Interviewer: The target is a DUF2218 domain-containing protein from Actinomycetes: MSDERSSTASVSTTSPERYAKQLAAHLGRRAQVRQIDGDTEITFDEGACLLQPGDNVLHLRASSRDEDGLAIVKDVVGRHLERFGQRHELRVDWHDE

The starting nanobody, numbered sequentially along the chain, is: EVQLVESGGGLVQAGGSLRLSCAASGFTVSSYRMTWYRQAPGKEREWVAAILPDGSTRYADSVKGRFTISRDNSKNTVYLQMNSLKPEDTAVYYCNVFVLDEDLTWGRYWGQGTQVTVSS

Structure prediction before any mutation:
């Protein structure tokens, strides 16, 4: 058994479901995507990220078995979301747990 | 094209030292997170150390205090100084870079690895 490392971000947006779908569609070309009751899980070789739409917010939870994998998941998901939300100046601020 | 070539592995007695080198081409090592991984027979590849663009370093718990990652930007080369080697450090050591560019294309690139064998 390995200890999971995780980090979270809460991204303010009026379109959390749209961004979750956009992330899933784009990243799903190279990663596994699974739908879980309105949530989206994206799984990479390096770890995973859970996307949880809420009221005017998209919650992100990145996880990995090691520090390097966590950094990669955060970079891939965070930079894609910031690019998709560039017009609205979305920022992804990660908080390691 | 991105290429990574590891060297410096060999056979060493427990308690000894080795310095591994990773010569990089196709990118500038100081611009990316550069990492060392290792894989022992029958085990999964595990992360060992990283050096970040700002020069800060990170280590797996199993090697802290014994291994030091560094780089020489003029030679575009990353090093892993391994001191106080133990038989459990026996593995193939791989240099790795993760690239995520401005158009959001990403990939991981690996060298062919260099064998380190630590005898008791």
């Amino acid at each position: 058994m390995s200890d999971e490392r995780s980090s979270t971000a809460s991204v303010s947006t009026t379109s959390p479901e749209r961004y979750a779908k956009q992330l899933a569609a784009h990243l799903g070309r190279r990663a596994q995507v699974r739908q879980i009751d309105g949530d989206t899980e994206i799984t990479f070789d390096e770890g995973a990220c859970l996307l949880q739409p809420g009221d005017n917010v998209l919650h992100l939870r990145a996880s990995s078995r090691d520090e390097d994998g966590l950094a990669i998941v955060k970079d891939v998901v965070g930079r894609h979301l910031e690019r998709f939300g560039q017009r609205h100046e979305l920022r992804v601020d990660w908080h390691d747990e | 094209e991105v290429q990574l070539v590891e060297s410096g592995g060999g056979l060493v007695q427990a308690g000894g030292s080795l310095r591994l080198s990773c010569a990089a081409s196709g990118f500038t090592v100081s611009s990316y997170r550069m990492t060392w991984y290792r894989q022992a027979p029958g085990k999964e590849r595990e992360w060992v150390a990283a050096i970040l663009p700002d020069g800060s370093t990170r280590y797996a718990d199993s090697v802290k205090g014994r291994f030091t990652i560094s780089r020489d930007n003029s030679k575009n080369t990353v090093y892993l100084q391994m001191n106080s080697l133990k038989p459990e450090d026996t593995a193939v050591y791989y240099c790795n870079v993760f690239v995520l560019d401005e158009d959001l294309t990403w990939g991981r690139y690996w060298g062919q690895g260099t064998q380190v064998t630590v005898s008791s």

Designer: Nothing here is measured; every structure and outcome is a prediction.

Interviewer: Is the E102D/D103S variant predicted to hold the target as well as the start?

Designer: Yes, about as well. In CDR3, residue 102 hydrogen bonds to target R83 through its backbone, which a shorter side chain can still do. Residue 103 has no steady contact either way. Binder T35 gains contact with target D68, but the start remains the parent.

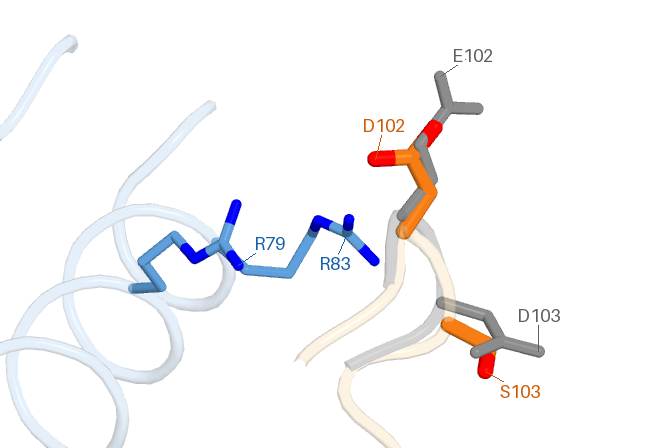
E102D/D103S near target R79 and R83, with old side chains gray, new ones orange and target residues blue. In every panel, a dashed line is a polar contact in that particular model; the text goes by what most predictions agree on, which may be fewer bonds.

Interviewer: Is complex formation predicted to be favoured or disfavoured by F98H/L100Y/R108Y?

Designer: Strongly disfavoured, with no reliable pose. In the parent's CDR3, F98 rests on target I72 and V76, L100 lies against D75 and R79, and R108 forms salt bridges with target E46 and D68. Losing hydrophobic contact or charge pairing could explain it, but I can't separate the changes.

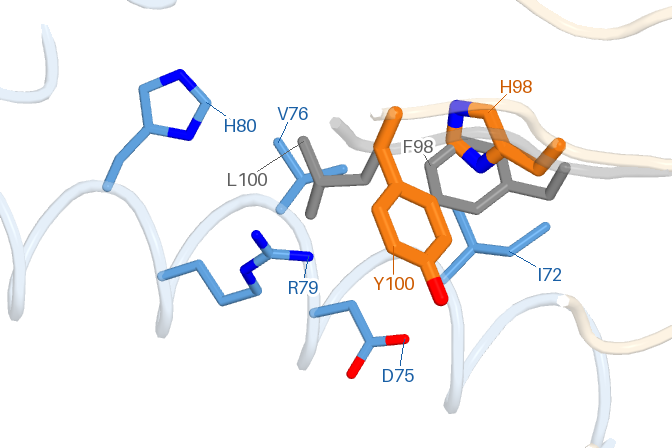
L100Y and F98H laid onto the parent's pose, with target I72, D75, V76, R79 and H80.

Interviewer: Is R33K/L104F expected to bind worse than the parent?

Designer: Yes, much worse, and its placement is uncertain. The parent's R33, in CDR1, pairs with target D68, while L104 in CDR3 sits against target R79, H80 and R83. Lysine keeps the charge and phenylalanine stays hydrophobic, so shape may matter at either site.

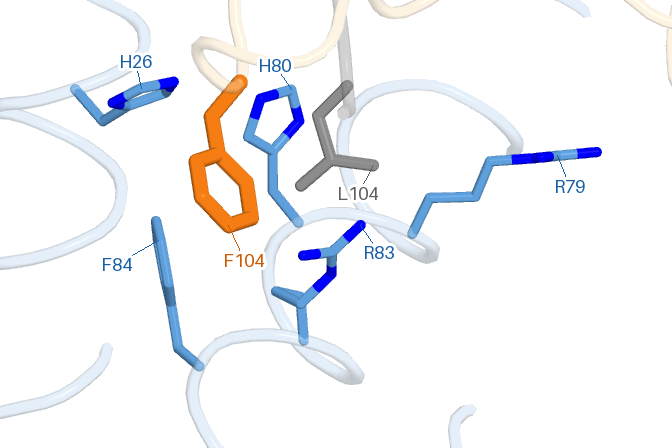
L104F with target H26, R79, H80, R83 and F84.

Interviewer: What's the predicted effect of R58K/L104F on binding?

Designer: Negative. In CDR2, lysine keeps arginine's salt bridge to target E67. F104 still meets target H80 and R83 but loses R79. That makes the bulkier ring the likelier cause, though it isn't tested alone.

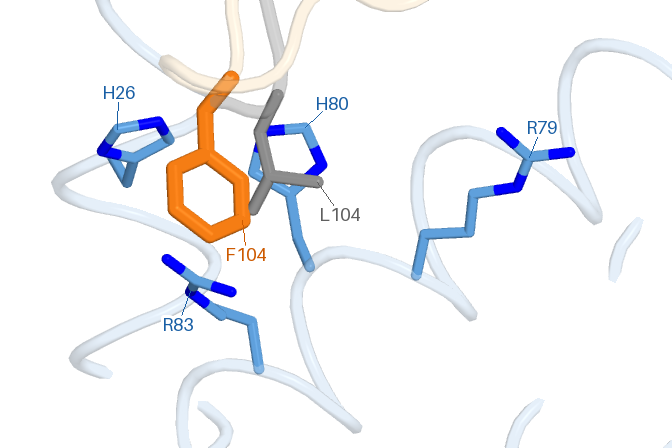
L104F beside target H26, R79, H80 and R83.

Interviewer: Does R33N/V99Q hold on as well as the parent in the model?

Designer: Yes, and even better, so it becomes the parent. Neutral N33 gives up the salt bridge to target D68, and residue 99 in CDR3 has no steady target contact before or after. The contacts don't explain the gain.

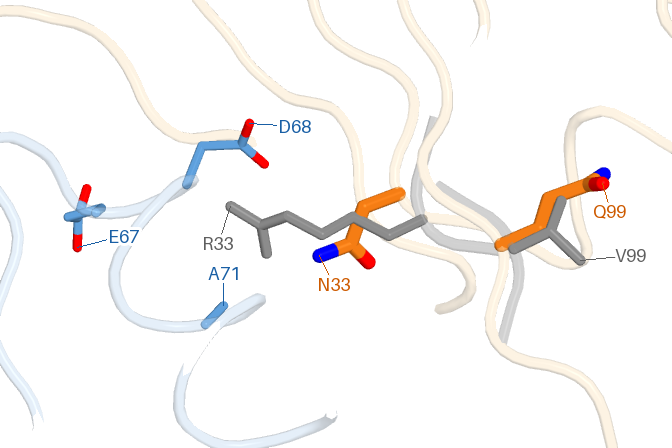
R33N/V99Q with target E67, D68 and A71.

Interviewer: Does R58D favour or disfavour the computed complex?

Designer: It strongly disfavours it, and no convincing pose emerges. In this parent R58 only grazes target E67, so little direct contact is at stake. More likely, aspartate is repelled by that glutamate.

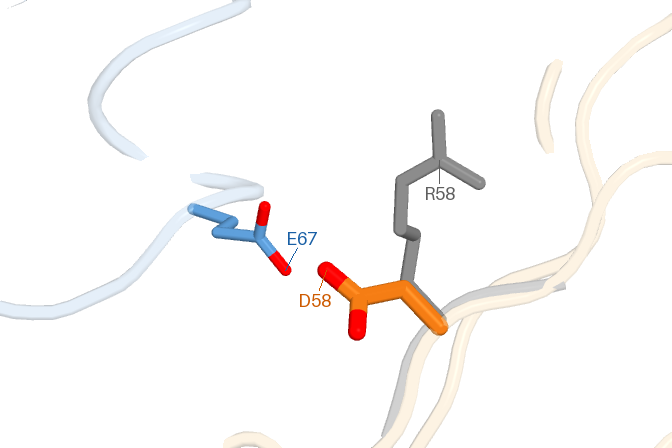
R58D laid onto the parent's pose near target E67.

Interviewer: Is N33R/F98Y/T105V a worse predicted binder than the parent?

Designer: No, it is better, and is the new parent. R33 recovers the salt bridge to target D68. Y98 keeps the ring against target I72 and V76, and now also reaches D75, hydrogen bonding to it. V105 brushes target R30, where threonine had no steady contact. Meanwhile, target R79 loses its hydrogen bond to the L100 backbone and its contact with L104. The new polar bonds plausibly outweigh that, but the changes share the credit.

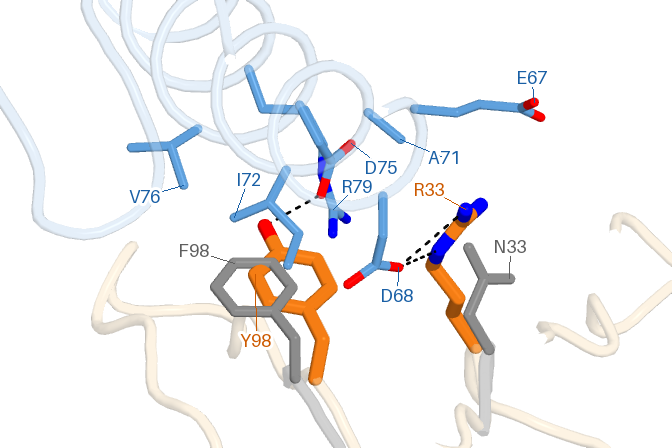
F98Y and N33R with target E67, D68, A71, I72, D75, V76 and R79.

Interviewer: What does R33E/Y98F/G107Q do to predicted binding?

Designer: The effect is strongly negative, leaving no dependable pose. E33 puts an acid where arginine paired with target D68, F98 lacks the hydroxyl that bonded to target D75, and Q107 adds bulk where a CDR3 glycine skimmed target R30. Earlier parents tolerate F98, so I suspect repulsion or crowding more.

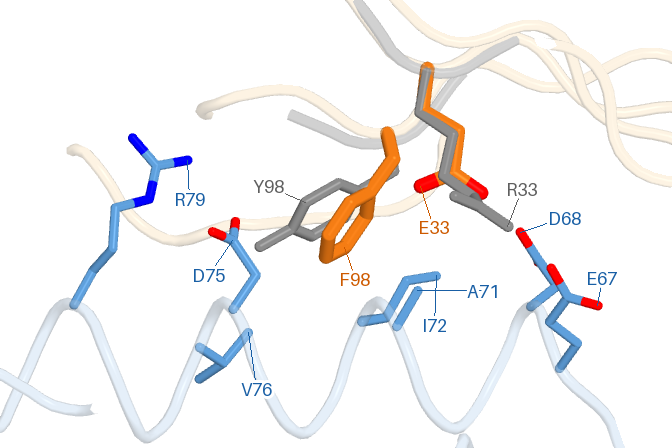
Y98F and R33E laid onto the parent's pose, with target E67, D68, A71, I72, D75, V76 and R79.

Interviewer: Is V105L expected to keep the parent's grip?

Designer: Yes, about equally. Valine and leucine both make only glancing contact with target R30, so the extra carbon seems to add little. The parent stays.

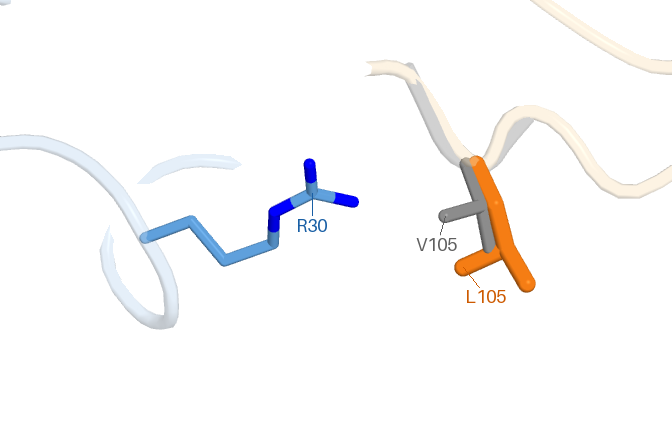
V105L beside target R30.

Interviewer: Is the modelled complex favoured or disfavoured by Y98I/L100D/L104F?

Designer: Heavily disfavoured, with no trustworthy pose. I98 lacks the ring and hydroxyl that engage target I72, V76 and D75. D100 brings an acid to where leucine lay against D75, and F104 enlarges the side chain at target H80 and R83. Any of these could contribute.

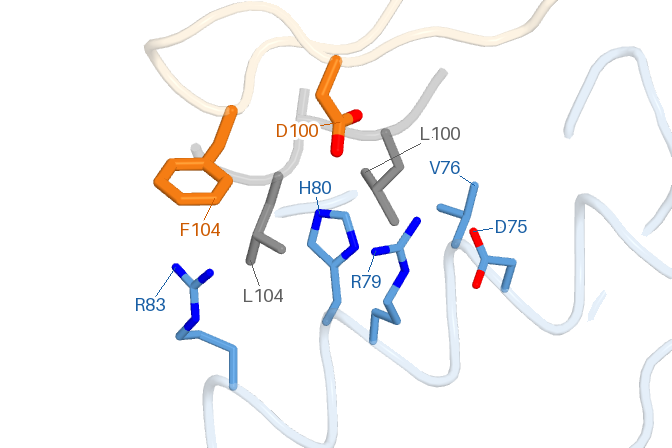
L104F and L100D laid onto the parent's pose, with target D75, V76, R79, H80 and R83.

Interviewer: Is L104I predicted to bind worse than the parent?

Designer: Yes, far worse. Isoleucine keeps the contacts with target H80 and R83 and the backbone hydrogen bond to H80. It even adds target H26 and F84, with a backbone bond to H26, while binder L100 loses target D75. Branching next to the backbone may shift the loop, though the contacts alone don't explain so large a drop.

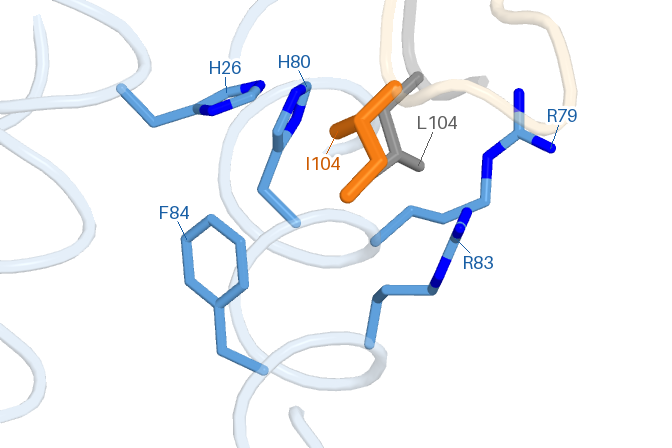
L104I with target H26, R79, H80, R83 and F84.

Interviewer: How does Y98M/V105E affect predicted binding?

Designer: Negatively, and by a lot. M98 retains target I72 but loses V76 and D75, hydrogen bond included. Binder R33 also fits less closely against target D68. E105 skims target R30 as valine did, so losing tyrosine looks the likelier cause.

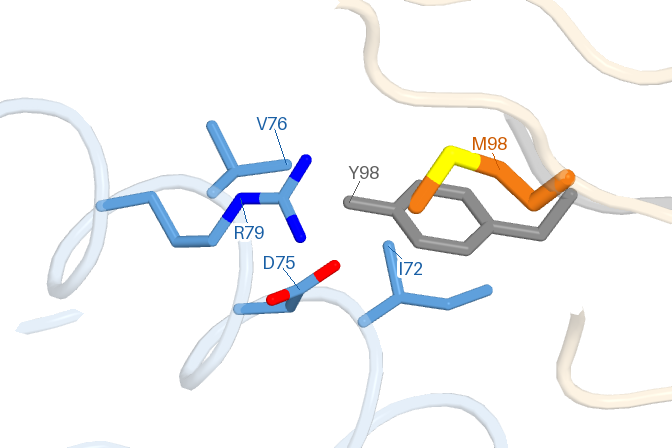
Y98M with target I72, D75, V76 and R79.

Interviewer: Does the model have L100M holding on as well as the parent?

Designer: Yes, and better, so it is carried forward. Leucine lay against target D75 and R79; methionine lies against V76 and R79, and binder L104 regains R79. The flexible, unbranched chain probably fits this helix better, trading an acidic neighbour for a hydrophobic one.

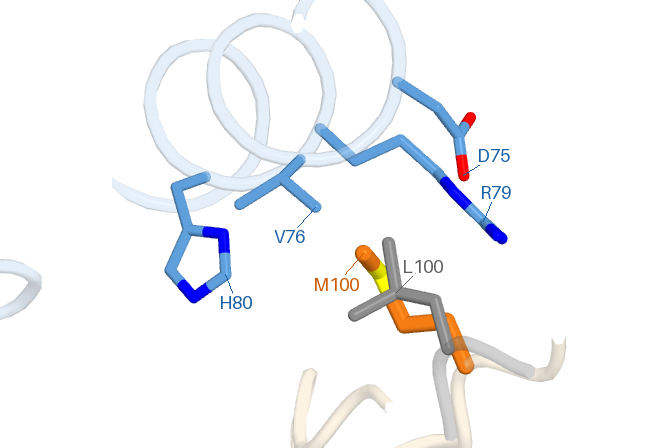
L100M with target D75, V76, R79 and H80.

Interviewer: Is complex formation expected to be helped or hindered by R58D/Y98L?

Designer: Greatly hindered. The salt bridge from R58 to target E67 gives way to neighbouring negative charges. L98 reaches target I72 but misses D75 and V76, and binder L104 loses target R79. Both changes probably hurt.

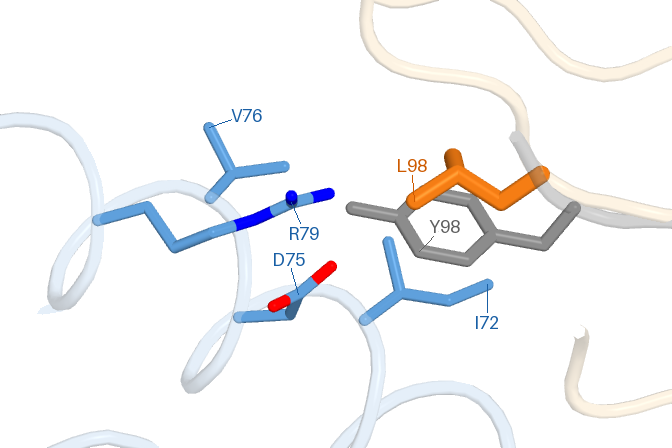
Y98L with target I72, D75, V76 and R79.

Interviewer: Is Y98M/W106Y/R108Y worse at binding in the predictions?

Designer: Yes, far worse, with no settled pose. The parent's W106, in CDR3, spans target L27, R30, F44, V76 and H80, and its backbone bonds to R30. A smaller ring may not fill that space. Y108 cannot form arginine's salt bridge to target D68, and M98 again removes the bond to D75. Their separate costs are unknown.

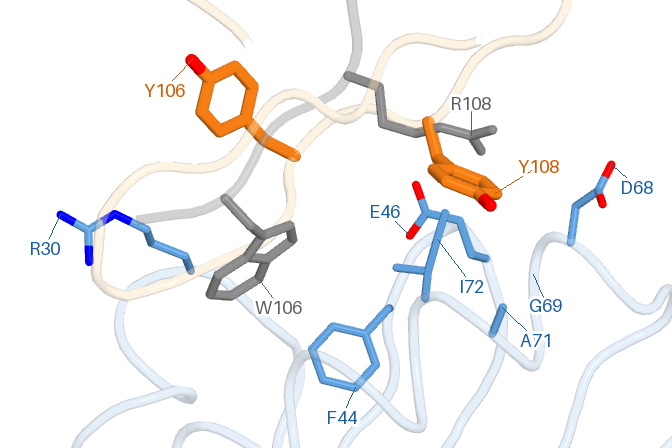
R108Y and W106Y with target R30, F44, E46, D68, G69, A71 and I72.

Interviewer: What's the computed effect of R33K on binding?

Designer: Negative. Lysine keeps the salt bridge to target D68 but not arginine's close packing, and framework W47 loses contact with target E67. Arginine's broad, flat tip seems to fit better. Charge can't be the whole story, since an earlier parent has neutral N33.

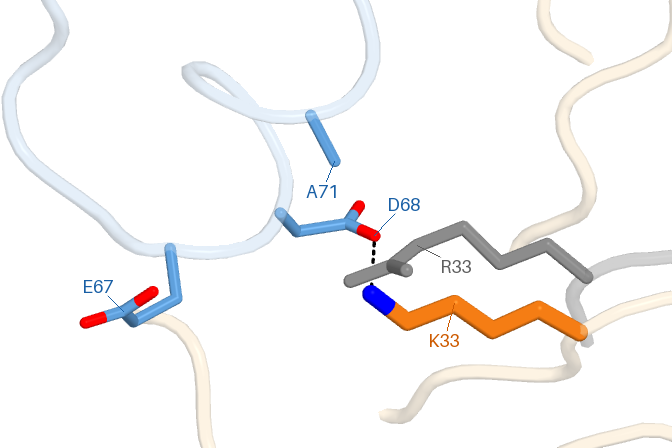
R33K with target E67, D68 and A71.

Interviewer: Is Y98N predicted to hold on as well as before?

Designer: No, far less well, and its position on the target is unresolved. Asparagine can hydrogen bond, but is probably too short and polar to cover target I72 and V76 and reach D75 as tyrosine does.

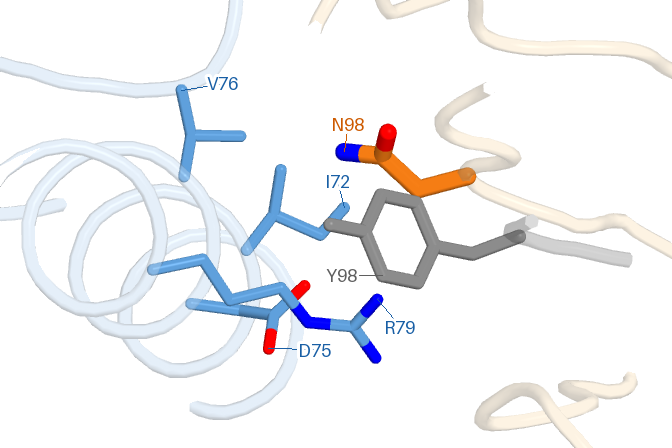
Y98N with target I72, D75, V76 and R79.

Interviewer: Does R58Q favour or disfavour the predicted complex?

Designer: Neither; it is about the same, and the parent stays. Glutamine loses the salt bridge and only brushes target E67, while binder R33 gains target A71. Alongside R58D, this suggests that avoiding a negative charge here matters more than keeping a positive one.

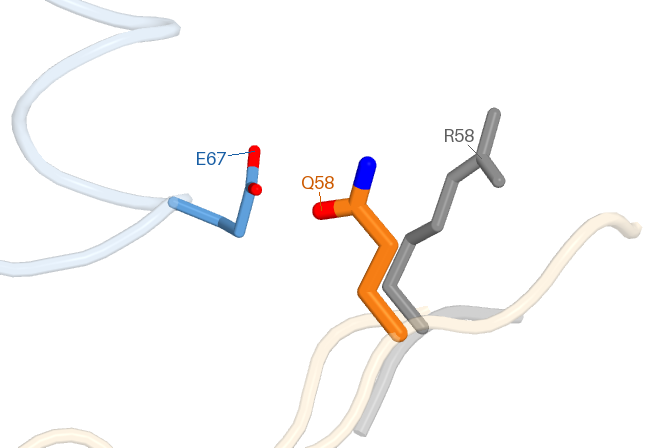
R58Q beside target E67.

Interviewer: Is M100V/V105Y expected to bind worse than the parent?

Designer: Yes, it is worse. The shorter V100 keeps target R79 but loses V76. Y105 grazes target R29 instead of R30. Lost reach at 100 is the likelier explanation, though the changes come together.

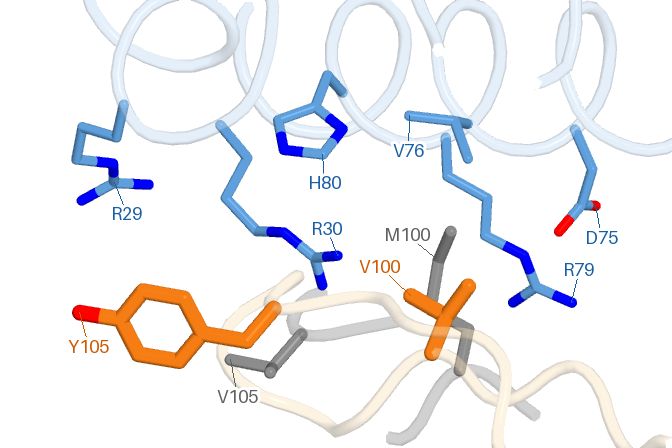
M100V/V105Y with target R29, R30, D75, V76, R79 and H80.

Interviewer: Which design comes out best overall?

Designer: The L100M variant, predicted to bind far better than the start, with a confidently modelled interface. It carries F98Y/V99Q/L100M/T105V, with arginine restored at 33.

Its sequence is: EVQLVESGGGLVQAGGSLRLSCAASGFTVSSYRMTWYRQAPGKEREWVAAILPDGSTRYADSVKGRFTISRDNSKNTVYLQMNSLKPEDTAVYYCNVYQMDEDLVWGRYWGQGTQVTVSS

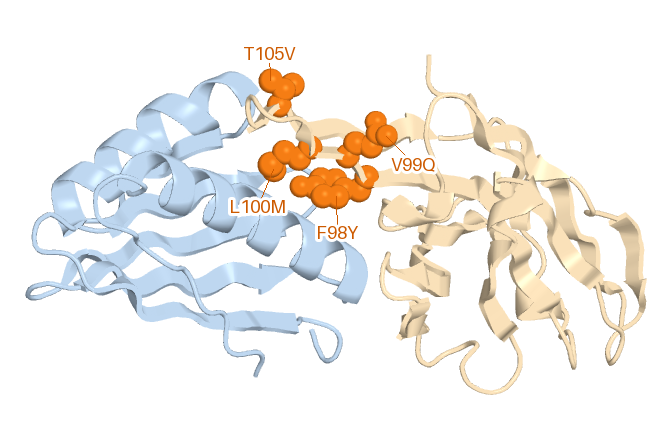
The whole final complex, target pale blue and binder pale orange, with side chains that differ from the start as orange spheres.

Interviewer: What does this target want from a binder?

Designer: The predictions favour a CDR3 that lays hydrophobic side chains along the target helix bearing I72, V76, R79 and H80. They prefer tyrosine at binder position 98, covering I72 and V76 and bonding to D75, flexible methionine at 100, and leucine at 104. W106 makes broad contact and R108 pairs with target D68, though neither is changed alone. Position 102 bonds through its backbone, and 105 accepts valine or leucine.

Around the target's acidic E67 and D68, they favour arginine over lysine at binder position 33, and arginine or glutamine at 58. The framework contributes too: Y37 hydrogen bonds to target D68, W47 lies across D66 to D68, and binder E44 pairs with target R65.

They argue against acids facing that acidic patch, non-aromatic residues at 98, and isoleucine or probably phenylalanine at 104. Even a swap that preserves charge or hydrophobicity can weaken predicted binding when it alters the shape.